Researcher: The target is At2g32090/F22D22.16, a flowering-plant protein, with this sequence: MASLGHIARESSDITRLAQFYKEVFGFEEIESPDFGDLQVVWLNLPGAFAMHIIQRNPSTNLPEGPYSATSAVKDPSHLPMGHHICFSVPNFDSFLHSLKEKGIETFQKSLPDGKVKQVFFFDPDGNGLEVASRS

The starting design is a 92-residue minibinder: MSRRERRERQRRERLSARRGIQKIEEQYGREGFARFVARIQEPDAQQLLAILEMYLEALRTGSEPEDRRLARIARARIRQARRALRAKRAAR

The predicted pose of the binder on its target:
């Protein structure tokens, strides 16, 4: 059975992106070597997976292109049918409250009876995210 | 991309690789690198290996003695990282 090992993200501001994942999801920063010109941040979500944030190199010709150029839409209501990654959390209401206290724009897609709780938002680089109740 | 632009990119990548290998050697050396790569988790070791392999490829575009010297060091660190990754996977 496959499992998620890690996610890599290019960023024009690796410090800002790393801080977001640390504050919002509880990622922990891991010591990395000093690579000189190449700037990276290594993060780990305990019990889950690693995230590697890599300084954007504009000369790299990748199919995805620069994140800021592709994230023109800032409305999270488009995310349920768009590209995103979902994290499950044990206390959805507490998590949602923390997002709102941080001033993060959200779109809730929870059923009126409360059986399905989902919230969609962007990270600072415009990558789509979802958080759903674990149970 | 023109031939001139490709050569300029190769030179930039080669110089960056020189600095990267030099920094790693200043931080760790052979034995220190072995201890570091043994300590870190598999995903981090995977990225470290990929970076070292990228550096080796960039250094191989050069013909200066410094490129050859740093390439030998890079190959040795790659072997250490590969060994550590195999050990981590075997322990899973």
């Amino acid at each position: 059975m496959a499992s998620l090992g890690h996610i890599a993200r290019e960023s024009s501001d690796i410090t800002r992106l790393a801080q977001f994942y640390k504050e919002v999801f509880g990622f922990e920063e891991i010591e990395s070597p000093d690579f000189g010109d190449l700037q990276v941040v290594w993060l780990n979500l305990p019990g889950a997976f690693a995230m590697h944030i890599i300084q954007r190199n504009p000369s790299t010709n990748l199919p995805e292109g620069p994140y800021s150029a592709t994230s023109a839409v800032k409305d999270p209501s488009h995310l349920p049918m768009g590209h995103h990654i979902c994290f499950s959390v044990p206390n959805f209401d507490s998590f949602l409250h923390s997002l709102k206290e941080k001033g993060i724009e959200t779109f809730q897609k929870s059923l009126p009876d409360g059986k399905v709780k989902q919230v969609f938002f962007f990270d600072p680089d415009g990558n789509g995210l979802e958080v759903a109740s674990r149970s | 991309m023109s031939r001139r632009e490709r050569r300029e990119r190769q030179r930039r990548e080669r110089l960056s690789a020189r600095r990267g290998i030099q920094k790693i050697e200043e931080q760790y050396g052979r034995e220190g690198f072995a201890r570091f790569v043994a300590r870190i988790q598999e995903p981090d070791a995977q990225q470290l290996l990929a970076i070292l392999e990228m550096y080796l490829e960039a250094l191989r575009t050069g013909s200066e003695p410094e490129d050859r010297r740093l390439a030998r060091i890079a190959r040795a660190r790659i072997r250490q990282a590969r060994r550590a990754l195999r050990a981590k996977r075997a322990a899973r």

How does it sit?

Modeller: Three binder helices meet a target loop, I30 to L38, and the neighbouring strands. The binder's I24, F36, I40, L48 and I51 gather around the target's aromatic F35 and W42. Nearby, the binder's R19 and R39 form salt bridges with target D37 and E31. These structures, and all effects on binding, are computed predictions, presumably reasonable but not measured.

Researcher: Tell me whether the K23E, L48G mutant gains or loses affinity.

Modeller: It is predicted to lose a great deal, and cannot be placed reliably on the target. K23 in helix 1 rests against target D34, where glutamate would bring like charges together. L48 in helix 3 covers target F35 and W42, and glycine would leave a cavity. Either could be responsible.

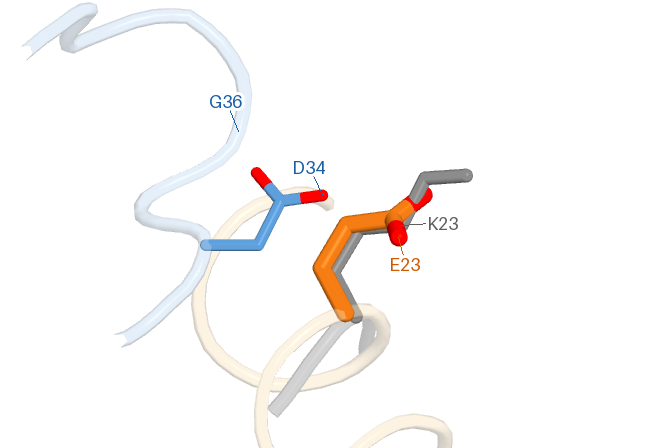
K23E near target D34 and G36, with the old side chain gray, the new one orange and target residues blue. Throughout, dashed lines are the polar contacts of just the one model drawn; some don't hold up in repeat predictions, and the text doesn't count them.

Researcher: Is Y28V tolerated without loss of affinity?

Modeller: No, predicted affinity falls sharply. Y28 in helix 1 lies against target P33, and the mutant has no convincing bound position. Aromatic rings stack well on proline, and valine is probably too short to reach it.

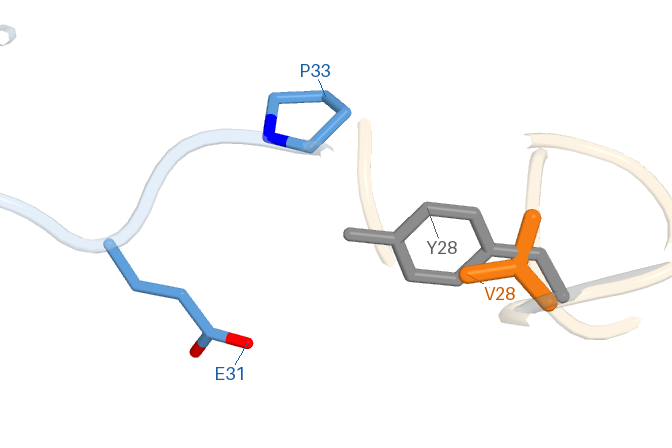
Y28V, overlaid on the earlier pose, with target E31 and P33.

Researcher: Does Q46E leave binding better or worse?

Modeller: Better, in the prediction, so this becomes the working design. Position 46 in helix 3 only grazes target H6, before and after. Elsewhere, binder Y28 gains a hydrogen bond to target E31, but the contacts don't show why.

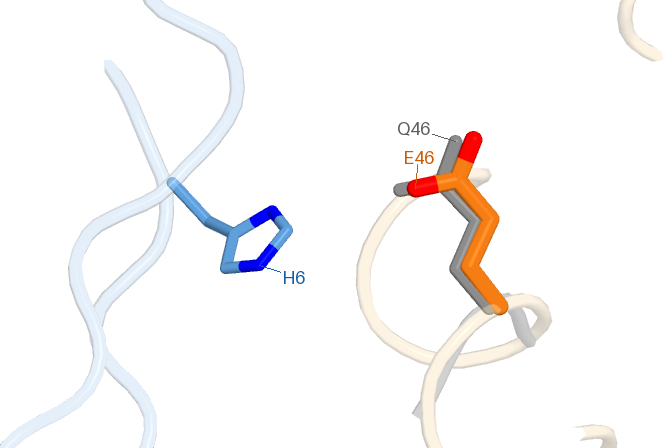
Q46E beside target H6.

Researcher: Does R39N with Q47Y and I51W gain or lose affinity?

Modeller: It loses heavily in the prediction, with no dependable docking. In helix 2, asparagine cannot keep R39's salt bridge to target E31. In helix 3, Q47 hydrogen-bonds to target W42 and touches H52, while I51 fits against target F35 and L38. Two larger rings might crowd that area, but the three effects can't be separated.

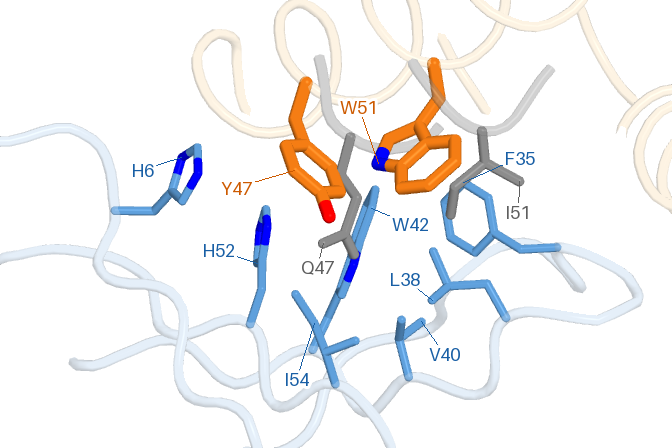
Q47Y and I51W among target F35, L38, W42 and H52.

Researcher: Is D44W with Q47L tolerated?

Modeller: No, modelled binding is far weaker and the placement uncertain. D44 in helix 3 lies against target W42 and hydrogen-bonds to H52. Tryptophan is much bulkier and cannot accept that bond, while leucine cannot make Q47's bond to W42. Both changes may contribute.

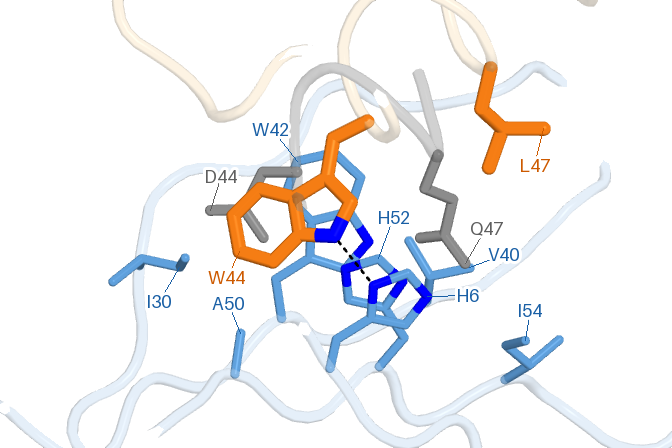
D44W and Q47L with target W42, A50 and H52.

Researcher: Do R19Y, F36P and D44E bind better or worse than the working design?

Modeller: Much worse, as predicted, without a trustworthy complex. Tyrosine gives up R19's salt bridge to target D37. Proline removes F36's ring from target E31, S32, P33 and W42, and may distort helix 2. Glutamate keeps D44's charge but may overreach target H52.

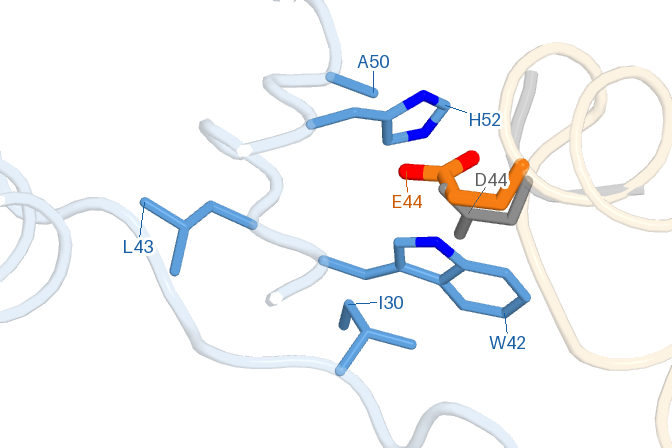
D44E, overlaid on the earlier pose, near target W42 and H52.

Researcher: Tell me whether Q47L with L48Y gains or loses.

Modeller: Expected affinity drops steeply, and no clear binding mode emerges. Q47's hydrogen bond to target W42 is again removed, and tyrosine may be too large for L48's place against target F35 and W42. Q47L appears only alongside other mutations, so its share is unknown.

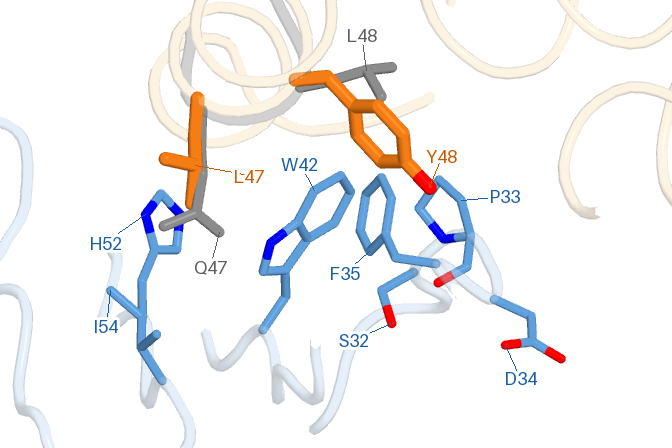
L48Y and Q47L, overlaid on the earlier pose, with target F35, W42 and H52.

Researcher: Is Q27R tolerated?

Modeller: No, the predicted loss is large, and the binder's position becomes doubtful. Q27 in helix 1 hydrogen-bonds to the backbone of target D34. Arginine might seem suited to an acidic loop, but this site probably depends on the reach and geometry of glutamine's amide.

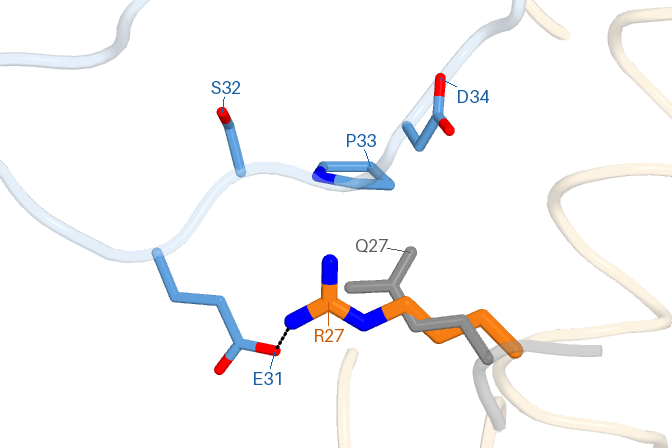
Q27R beside target E31, S32, P33 and D34.

Researcher: Do S16N and I24P leave binding better or worse?

Modeller: Far worse by prediction, with no reliable fit. S16 hydrogen-bonds to target D37, and the longer asparagine may not match that spacing. I24 touches target F35, and proline there could both lose the contact and kink helix 1.

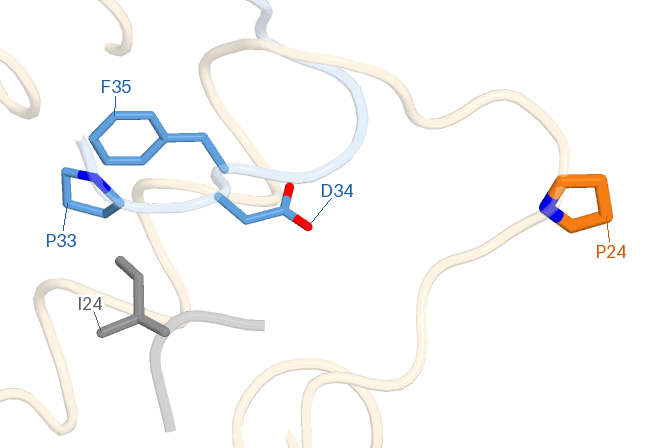
I24P, overlaid on the earlier pose, near target P33, D34 and F35.

Researcher: Does the R39I, L48R, Y55W mutant gain or lose?

Modeller: It is computed to lose a lot, leaving the complex ill-defined. Isoleucine cannot pair with target E31 as R39 does, and arginine puts a charge into L48's nonpolar site. Tryptophan lacks the hydroxyl with which Y55, in helix 3, bonds to target F35's backbone. No single mutation can be blamed.

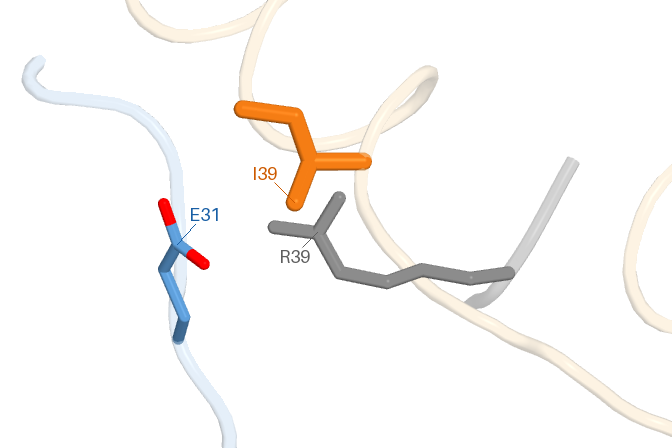
R39I, overlaid on the earlier pose, with target E31.

Researcher: Are R30E and E57H tolerated?

Modeller: Yes, and predicted affinity even improves, so both join Q46E in the working design. Neither position, in helices 2 and 3, makes lasting contact with the target before or after. Elsewhere, binder K23 gains a salt bridge to target D34, Q27 settles against D34, and Y55 against F35, while Y28 loses its bond to target E31. The effect is presumably indirect.

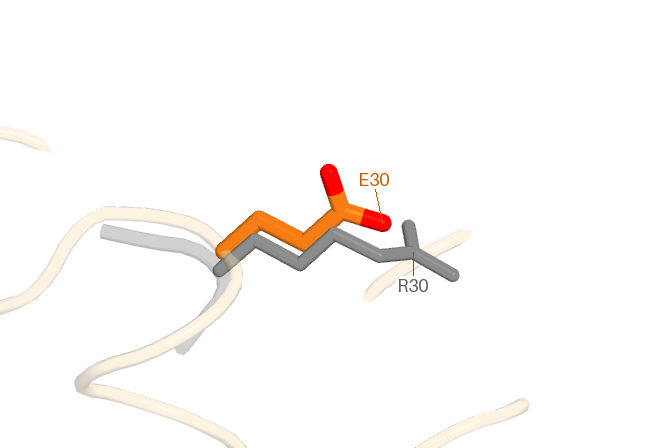
R30E, with no target residue close enough to draw.

Researcher: Is binding better or worse with G20D, D44P and L48I?

Modeller: Far worse in the model, with no credible docking. G20 in helix 1 just brushes target F35, so aspartate adds bulk and charge near that ring. Proline removes D44's bond to target H52, and isoleucine branches differently from L48 against target F35 and W42. Any of these could matter.

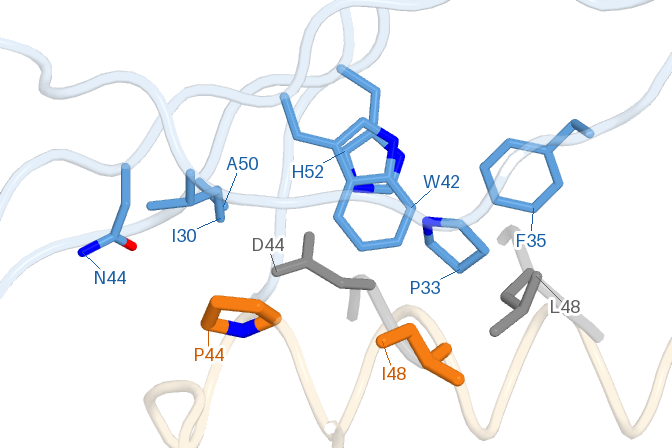
D44P and L48I among target F35, W42 and H52.

Researcher: Does R18H with Q41E gain or lose affinity?

Modeller: It loses predicted affinity, though less drastically. Neither position 18 in helix 1 nor 41 in the loop before helix 3 touches the target consistently in either version, so contacts don't explain it. The added net negative charge might be unfavorable near the acidic loop, but the retained Q46E and R30E argue against a simple charge rule.

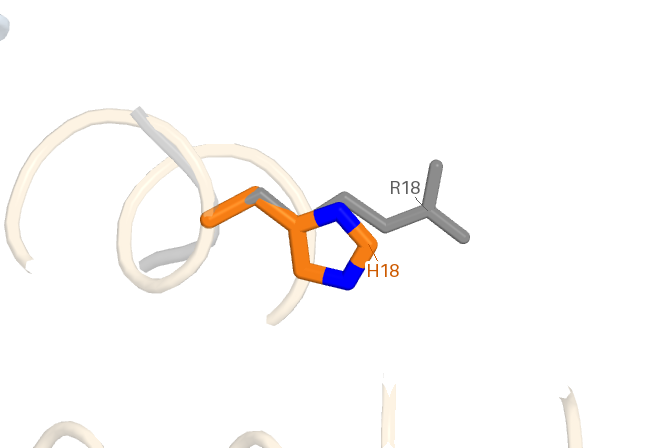
R18H, with no target residue near enough to show.

Researcher: Is P43M tolerated?

Modeller: No, computed binding falls greatly and the arrangement is uncertain. P43 begins helix 3, against target H6 and A50. Proline is compact and suits a helix's first turn, whereas long, flexible methionine may disturb both that turn and the fit.

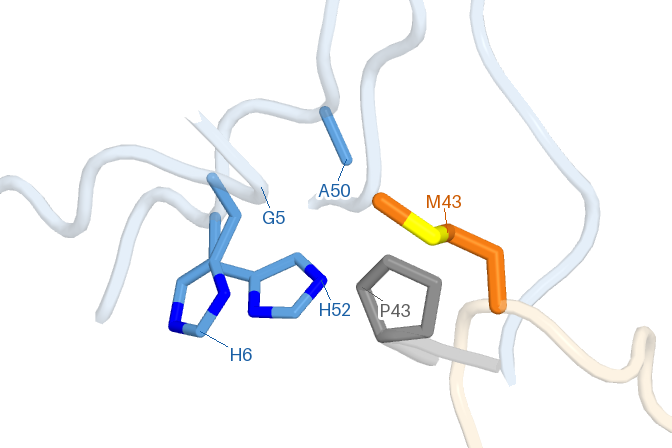
P43M, overlaid on the earlier pose, with target G5, H6, A50 and H52.

Researcher: Does I51F bind better or worse?

Modeller: Much worse, the prediction says, with no secure placement. I51 nestles against target F35 and L38. Phenylalanine is also hydrophobic, so size or shape is the likely problem, consistent with the earlier mutant carrying tryptophan here.

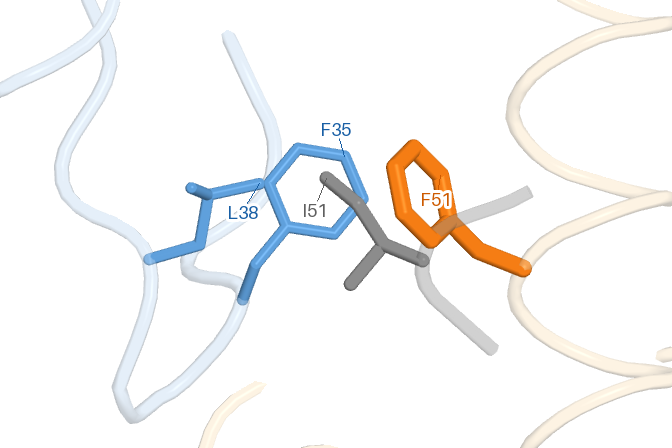
I51F beside target F35 and L38.

Researcher: Tell me whether the Q10R, Q47F, Y55F mutant gains or loses.

Modeller: It gains predicted affinity and becomes the working design. F47 gives up glutamine's hydrogen bond to target W42 but spreads across target F35, V40, W42, H52 and I54. F55 loses the backbone bond to target F35 yet still lies against it. Position 10 in helix 1 stays off the interface. Binder Q27 and Y28 gain bonds to the target's S32 backbone and E31, while K23's salt bridge and Q27's packing with D34 disappear.

The broad hydrophobic contact of F47 is a plausible cause, though nothing isolates it. Both surrendered hydrogen bonds appear dispensable here, so the earlier mutants with leucine or tyrosine at 47 may have suffered from shape or from their accompanying mutations.

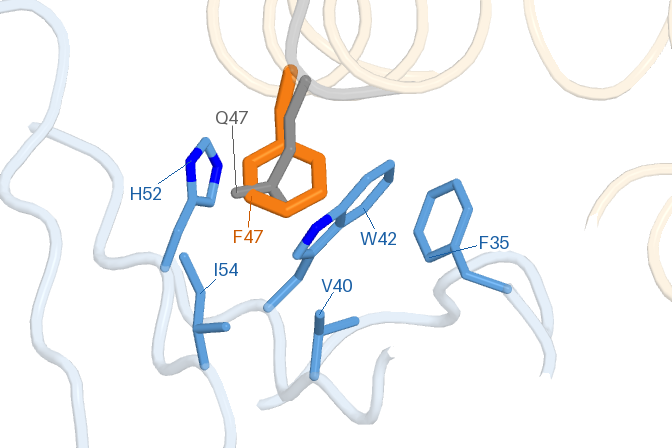
Q47F among target F35, V40, W42, H52 and I54.

Researcher: Which design is best overall?

Modeller: That one, carrying Q10R, R30E, Q46E, Q47F, Y55F and E57H. It is predicted to bind far better than the start, with a confidently modelled interface: MSRRERRERRRRERLSARRGIQKIEEQYGEEGFARFVARIQEPDAEFLLAILEMFLHALRTGSEPEDRRLARIARARIRQARRALRAKRAAR

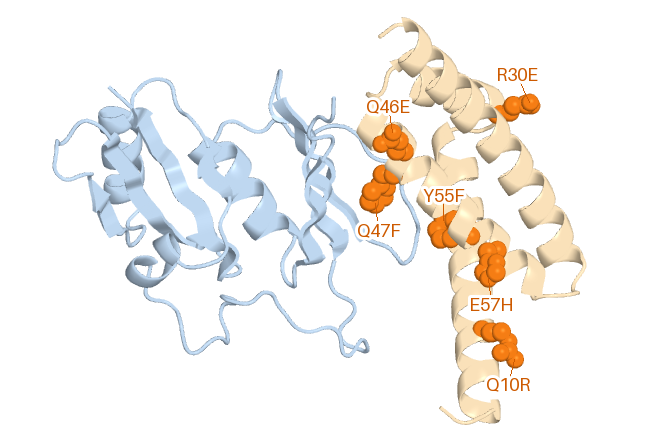
The whole final complex, with the target pale blue, the binder pale orange and side chains that differ from the start as orange spheres.

Researcher: What does this target want from a binder?

Modeller: The predictions favor a closely fitted hydrophobic surface around target F35 and W42. On the binder, that means aromatics at 36, 47 and 55, and aliphatic side chains at 24, 40, 48 and 51. They also favor compact P43 near target A50, Y28's ring on target P33, and Q27's amide along the loop backbone. At the rim, the best design keeps binder S16 and R19 on target D37, K23 by D34, R39 on E31 and D44 on H52, though these are changed only in combinations.

The clearest things to avoid are a small side chain at 28, arginine at 27, methionine at 43 and a ring at 51. With less certainty, the predictions also discourage replacing L48, introducing prolines into the helices and removing the arginines that pair with the target's acidic loop.